# Engineering a minibinder against a helix-turn-helix regulator

The starting design is a 70-residue helical minibinder that lays its second and third helices against a helix-turn-helix transcriptional regulator from Burkholderiaceae. All structures and binding outcomes here come from prediction, and none has been measured.

Target sequence: MDSNLVVRALGALAHEARLAIFRALVVAGPEGLPAGAIAQQIGLSPSSLSFHLKDLAHADLVTARQDGRFIYYAANFESMSGLIRFLTENCCAGAACGVPAAPDCCGGGA

Starting binder: SEIEELIEEMEEIAKEMPPNARRVAIEFIEQAAEEAEEVDDEEAKEEMKERLKSMKDALEFLRDLLKRYS

The predicted pose of the binder on its target:
């Protein structure tokens, strides 16, 4: 994942409804939520939810799976892991780990 | 102004991030600041404020995410 992809993810999350949806899916964990539950929890119409889920999926932030008659949406934890890894990688990988302000950033390297 | 305050708040959030994340966050903020300087209509200024609040919320989420899962 590169910086352009991270900026796109930030852009997708820079909307009140989309951020609320994504937070709810992160809390729900890998199993996710069916669309109806998301709409009810966030207070959105089905069409508004559909637009926001499309935008989040385009930024690779959510995934969809079909489980019987229901479509479940979940936060894309593989994407999140890659994003976190990229964003923290240069903290310890290419620099001396004498940086005291982020012990958990450098704790794994020392 | 409220726009300047929002931009300053976003920059403070960026300072709490690791170097790669800070660089991306600063780029994100700078693009918004340039757009905000070109806004001169009161209706457009209100839309810009709402957009900046949403961007600040996204940056806070990213900061918290990096702290939790780093």
């Amino acid at each position: 994942m590169d910086s352009n992809l991270v900026v796109r993810a930030l852009g997708a999350l820079a909307h009140e409804a989309r951020l609320a949806i994504f937070r709810a899916l992160v809390v729900a964990g890998p199993e996710g939520l069916p669309a109806g539950a998301i709409a009810q929890q966030i207070g959105l119409s089905p069409s508004s939810l559909s637009f926001h889920l499309k935008d989040l999926a385009h930024a690779d932030l959510v995934t969809a799976r079909q489980d019987g008659r229901f479509i479940y949406y979940a936060a894309n934890f593989e994407s999140m892991s890659g994003l976190i890894r990229f964003l923290t990688e240069n903290c310890c990988a290419g620099a001396a780990c004498g940086v005291p302000a982020a012990p958990d950033c450098c704790g794994g390297g020392a | 102004s409220e726009i300047e305050e929002l931009i300053e708040e976003m920059e403070e959030i960026a300072k709490e991030m690791p170097p790669n994340a800070r660089r991306v966050a600063i780029e994100f903020i700078e693009q918004a600041a340039e757009e905000a300087e070109e806004v001169d209509d009161e209706e457009a200024k209100e839309e810009m404020k709402e957009r900046l609040k949403s961007m600040k919320d996204a940056l806070e989420f990213l900061r918290d995410l990096l702290k939790r899962y780093s």

The binder's helix 2 lies along target S3, V6, L10 and L87, and its N20 donates a hydrogen bond to the backbone of target F86. Helix 3 runs from target A14, past L13, L19, F22 and R23, to M80 and I84. Each mutant is built from the best design so far, called the reference, and compared with it.

## 1. S54D

Binder S54, in helix 3, rests against target A14. Modeling suggests that, upon mutation to aspartate, the binder gains affinity, and this mutant becomes the reference. D54 keeps the A14 contact and also reaches target H15. A carboxylate is a plausible partner for histidine, although no hydrogen bond or salt bridge is evident.

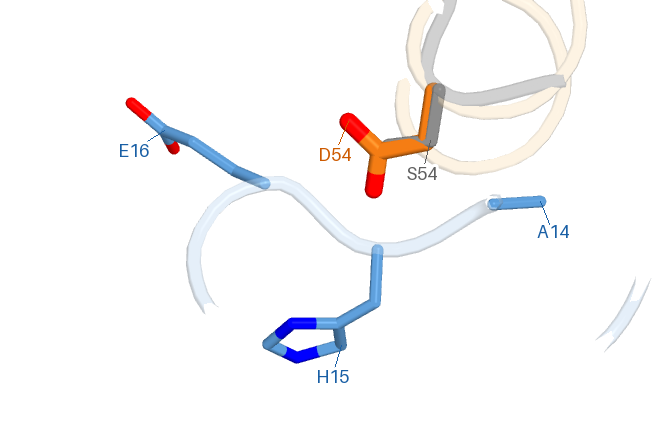
S54D beside target A14, H15 and E16, with the old side chain in gray, the new one in orange and target residues in blue. The close-ups each come from a single predicted structure, whose polar contacts are dashed; the text goes by what most predictions agree on, which may be fewer bonds.

## 2. F61H

Binder F61, midway along helix 3, sits among target L13, L19, F22 and R23. The F61H mutant shows sharply reduced predicted binding and is discarded. The model cannot place it reliably on the target. Histidine is aromatic too, but its smaller, polar ring is probably a poor match for this largely hydrophobic pocket.

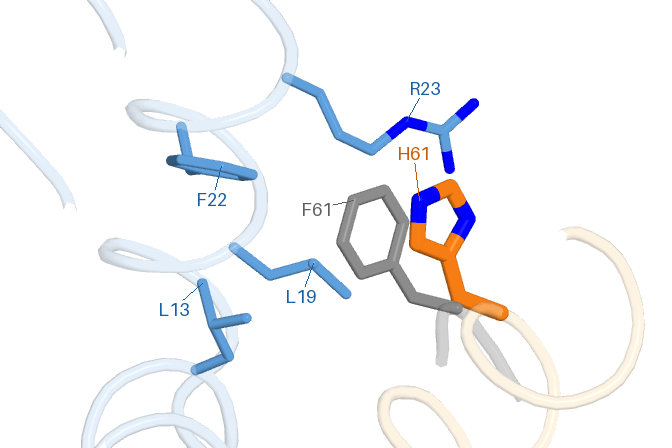
F61H with target L13, L19, F22 and R23.

## 3. A58V

Binder A58 lies against target L13 and A14. For the binder carrying A58V, predicted association is disfavored relative to the reference, so alanine stays. V58 adds a contact with target L10, but binder F61 loses target L13 and binder L66 loses target I84. The branched side chain probably pushes helix 3 slightly out of place, so that a local gain costs packing farther along.

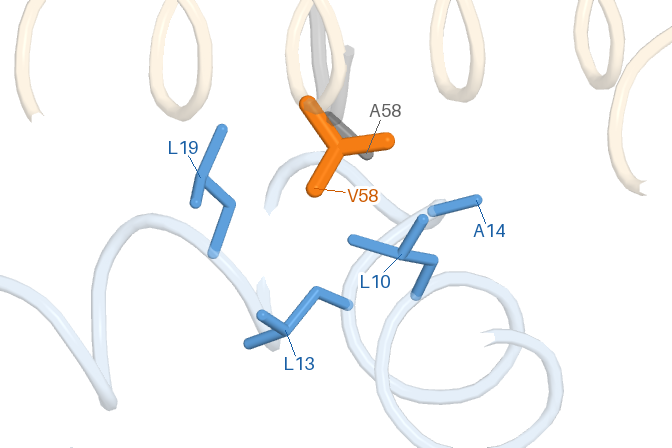
A58V with target L10, L13, A14 and L19.

## 4. A21N and A58V

Binder A21, in helix 2, touches target L87, while binder A58 meets target L13 and A14. With A21N and A58V in place, predicted binding falls steeply, and neither is kept. No dependable binding geometry emerges. Because A58V alone does less harm, N21 likely adds to the loss, perhaps by forcing a larger, polar group against leucine.

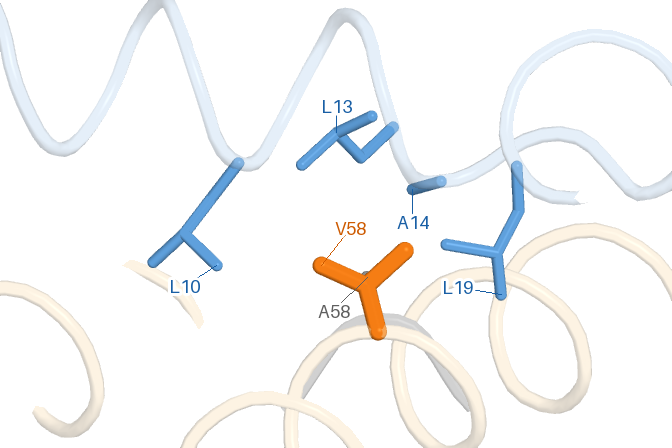
A58V, superimposed on the earlier design's pose, with target L10, L13, A14 and L19.

## 5. A21L and D54V

This mutant replaces binder A21, next to target L87, and binder D54, next to target A14 and H15. Its computed binding is far weaker than that of the reference, which is retained. The mutant's position on the target is uncertain. Leucine may crowd L87, and valine gives up the carboxylate near H15, but the two effects cannot be separated.

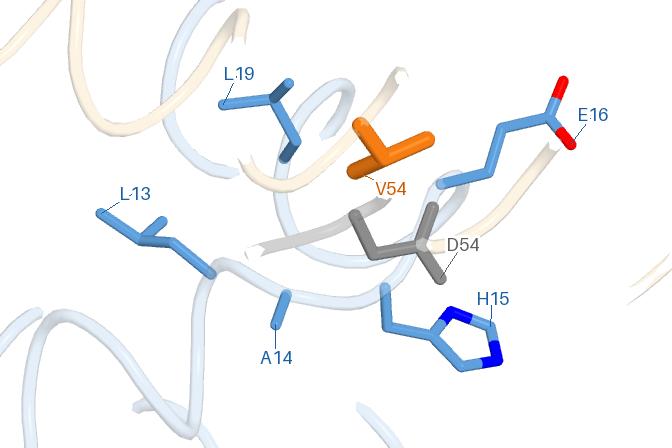
D54V with target L13, A14, H15, E16 and L19.

## 6. F28S and F61L

Binder F28, in helix 2, covers target L10, and binder F61 occupies the pocket around target F22. Modeling suggests that, upon these two mutations, the binder loses much of its affinity, so both phenylalanines remain. No convincing complex is obtained. Serine offers little nonpolar surface and leucine lacks a broad, flat ring, so either could leave the interface underfilled.

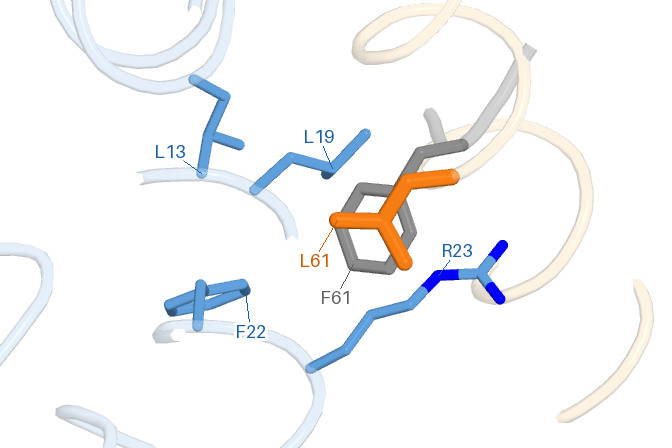
F61L with target L13, L19, F22 and R23.

## 7. F61M and L62K

Binder F61 contacts target L13, L19, F22 and R23, and its neighbor L62 bridges target L10 and L87. The double mutant shows greatly reduced predicted binding and is set aside. Its docking is unresolved. Lysine would bring a charge between two leucines, which is usually costly, though the simultaneous loss of the F61 ring may also matter.

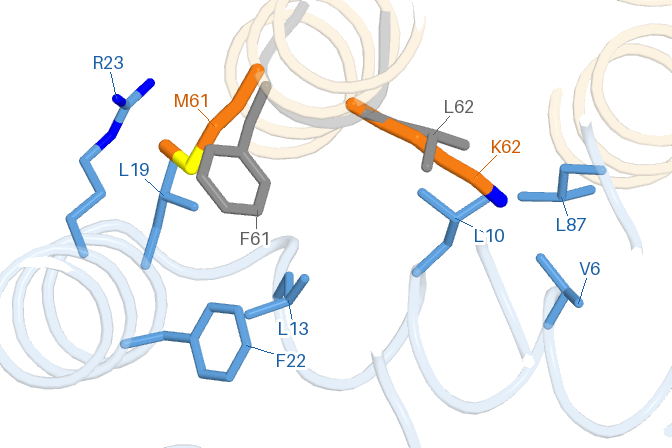
F61M and L62K, overlaid on the earlier design's pose, with target V6, L10, L13, L19, F22, R23 and L87.

## 8. A21V

Here the only change is at binder A21, whose methyl group meets target L87. For the binder carrying A21V, association is predicted to be strongly disfavored, and the reference stands. The model finds no trustworthy arrangement for the pair. Valine is nonpolar like alanine, so its bulk or branching is the likely problem. Limited room would also fit the results with asparagine and leucine here.

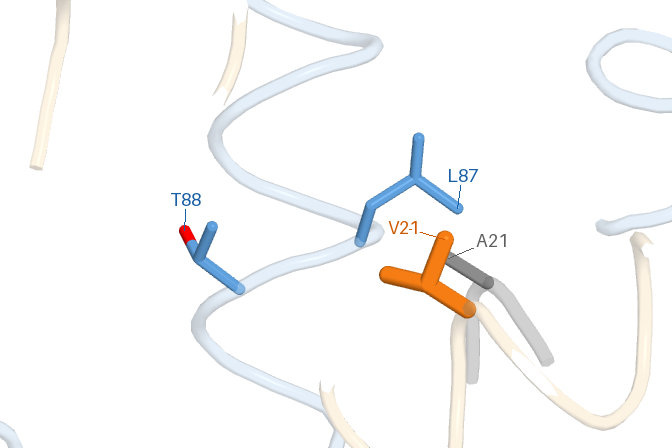
A21V with target L87 and T88.

## 9. F28G and F61M

These mutations remove the binder's rings over target L10 and in the pocket around target F22. With both in place, modeled binding drops sharply, and the mutant is dropped. It has no well-defined placement. Glycine leaves no side chain to cover L10 and may loosen helix 2, while flexible methionine may fill the pocket less well.

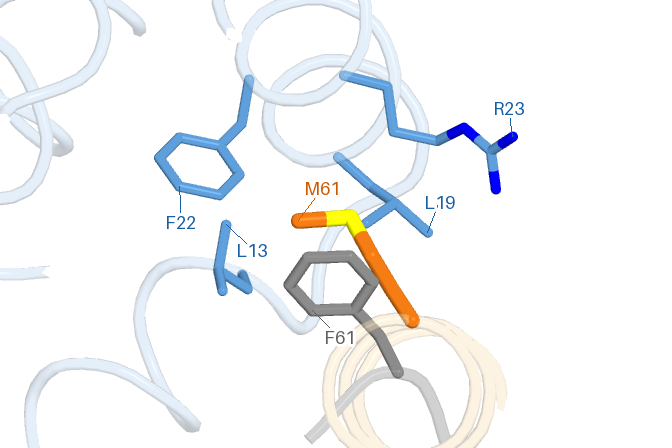
F61M with target L13, L19, F22 and R23.

## 10. V24N and L62I

In the reference, binder V24 touches target S3 and V6, and binder L62 touches target L10 and L87. This mutant's predicted binding is weaker than that of the reference, so neither mutation is adopted. N24 keeps both neighbors, while I62 contacts only L10. A polar amide beside V6 or the altered branching at position 62 could account for the decline.

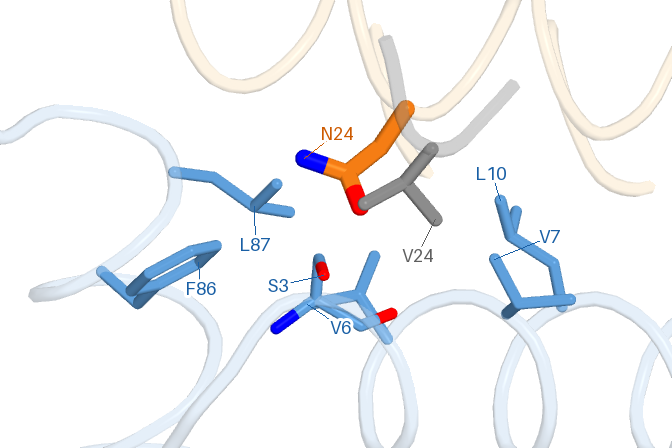
V24N with target S3, V6, V7, L10, F86 and L87.

## 11. E50K and Y69H

Binder E50, in helix 3, has no persistent target contact, whereas Y69, at the end of that helix, leans on target I84. Modeling suggests that the binder gains affinity with E50K and Y69H, and both pass into the reference. H69 still meets I84, and K50 stays clear of the target. The contacts do not explain the gain, but they indicate that this edge of the interface accepts a smaller, polar ring.

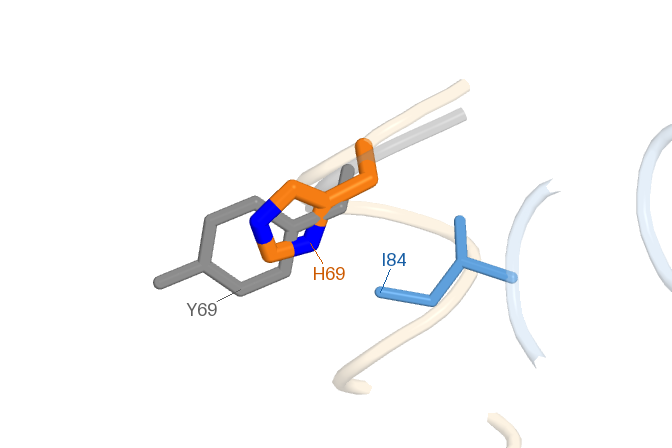
Y69H with target I84.

## 12. F28Y and F61M

Binder F28, on target L10, acquires a hydroxyl, and binder F61, in the pocket around target F22, becomes methionine. The mutant shows much poorer predicted binding and is not carried forward. Its bound structure cannot be assigned with confidence. Every mutant containing F61M has fared this way, which casts suspicion on methionine. However, F61M is never tested alone, and the hydroxyl of Y28 may contribute.

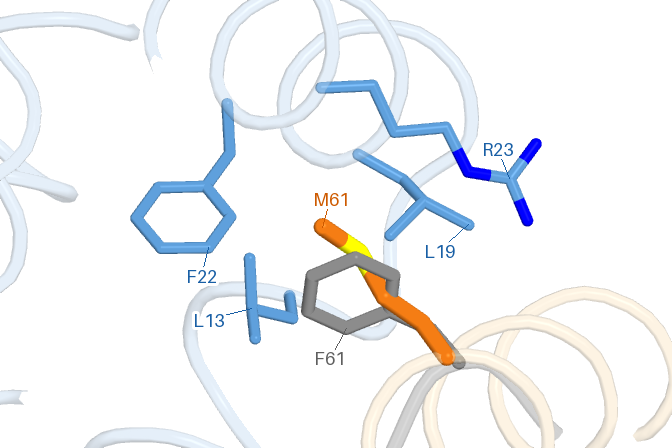
F61M with target L13, L19, F22 and R23.

## 13. V24A, K67R and S70Q

Binder V24 contacts target S3 and V6, while K67 and the terminal S70 make no lasting contact. For the binder carrying all three mutations, predicted association is favored, giving a new reference. A24 touches only V6, and R67 and Q70 remain off the target. Elsewhere, binder N20 now packs against target F86, and binder E27 against target V7. The smaller alanine may let helix 2 settle closer, although its contribution is not isolated.

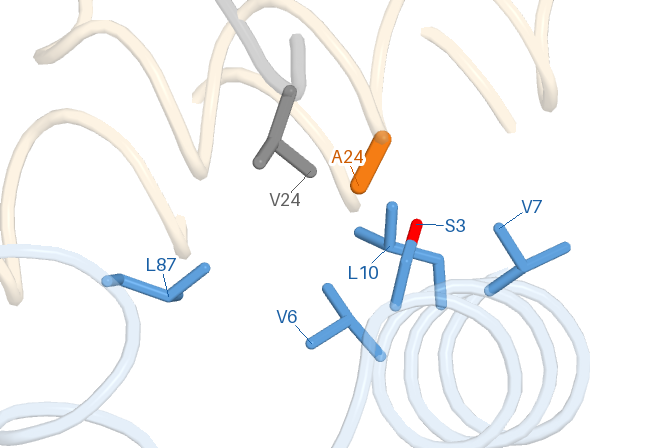
V24A with target S3, V6, V7, L10 and L87.

## 14. N20W, A25W and L62Q

Binder N20 hydrogen-bonds to the backbone of target F86 and lies against F86 and L87. Binder A25 only grazes target L10, and binder L62 spans target L10 and L87. With these three mutations in place, expected binding falls a long way, and the reference is unchanged. The model settles on no reliable complex. Loss of the asparagine amide, crowding by two tryptophans and a polar glutamine between leucines are all possible causes.

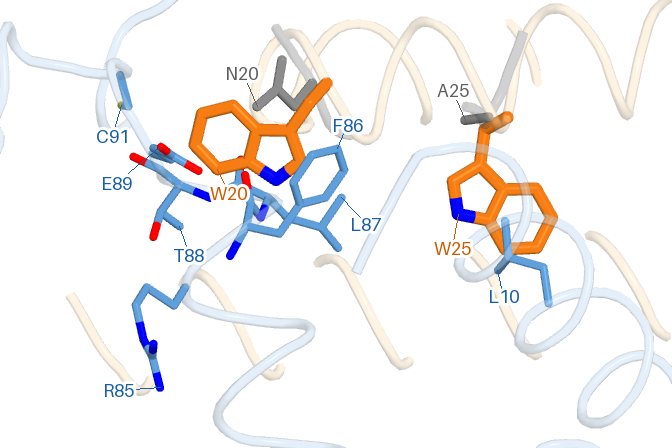
N20W and A25W, superimposed on the earlier design's pose, with target L10 and nearby residues including F86, L87 and C91.

## 15. A24L, E27Y and A58S

Binder A24 meets target V6, binder E27 meets target V7, and binder A58 meets target L13 and A14. The triple mutant's computed binding is much weaker than that of the reference, so none of the mutations is retained. How it would sit is unclear. Leucine and tyrosine may hold helix 2 away from the target, and serine adds a hydroxyl at a snug nonpolar site.

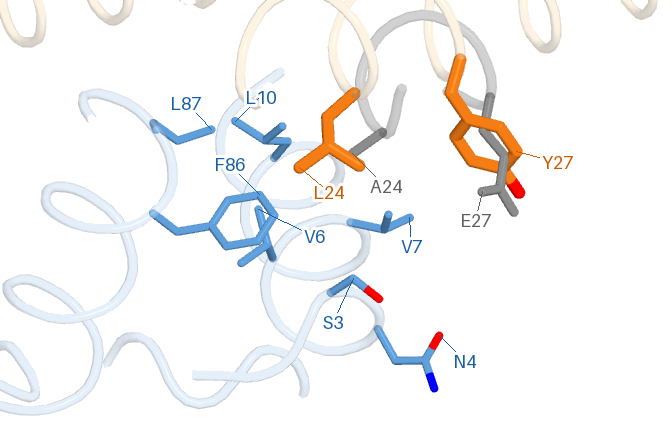
A24L and E27Y with target residues including S3, V6, V7 and L10.

## 16. E2A and A32G

Neither binder E2, in helix 1, nor binder A32, in helix 2, is in regular contact with the target. Modeling suggests that, upon these mutations, the binder gains affinity, and both are kept. A2 and G32 likewise stay off the target, so any effect is presumably indirect, and the contacts do not reveal its cause.

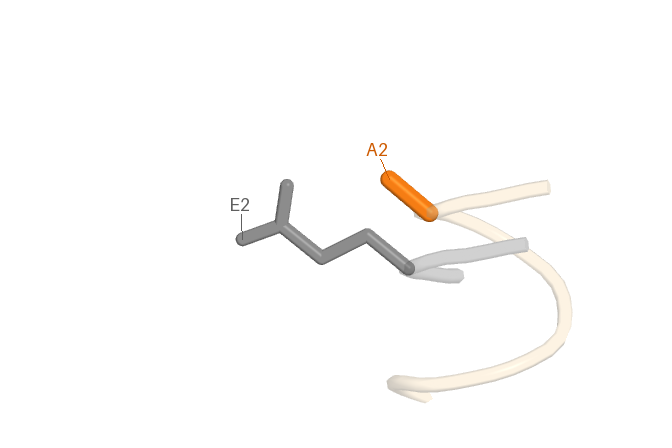
E2A, with no target residue close enough to be drawn.

## The final design

Mutant 16 is the best overall, carrying E2A, V24A, A32G, E50K, S54D, K67R, Y69H and S70Q. Its interface is modeled with confidence, and its predicted binding is far better than that of the starting design.

Final binder: SAIEELIEEMEEIAKEMPPNARRAAIEFIEQGAEEAEEVDDEEAKEEMKKRLKDMKDALEFLRDLLRRHQ

In this complex, binder N20 hydrogen-bonds to target N90, and binder P19 touches target C91. Binder F28 reaches target G11 as well as L10, binder A24 meets both S3 and V6, and binder L62 contacts only L10.

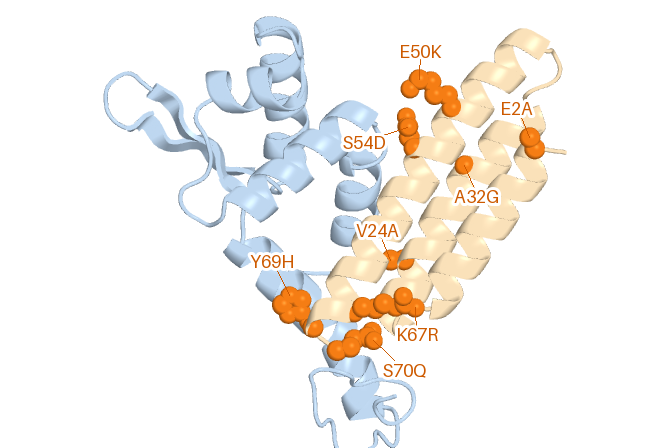
The final complex, with the target in pale blue, the binder in pale orange and side chains that differ from the start as orange spheres.

## What this target wants from a binder

The predictions favor a hydrophobic center with close-fitting helices. Phenylalanine at binder position 61 suits the pocket formed by target L13, L19, F22 and R23. Binder F28, L59 and L62 cover target L10, while L65 and L66 cover the patch of target M80, I84 and L87. Keeping F28 and L62 is the cautious choice, although their replacements were tested only alongside other mutations.

Where the helices approach the target closely, the models prefer small side chains: alanine at binder positions 21 and 58 and, less certainly, 24. Polar residues fit at the margins, with binder D54 beside target H15, N20 near target F86 and N90, and H69 against target I84.

The predictions argue against enlarging those alanines, replacing the F61 ring, or bringing polar and charged groups into the hydrophobic center. Even an added contact can be unfavorable if it disturbs the packing along the rest of a helix.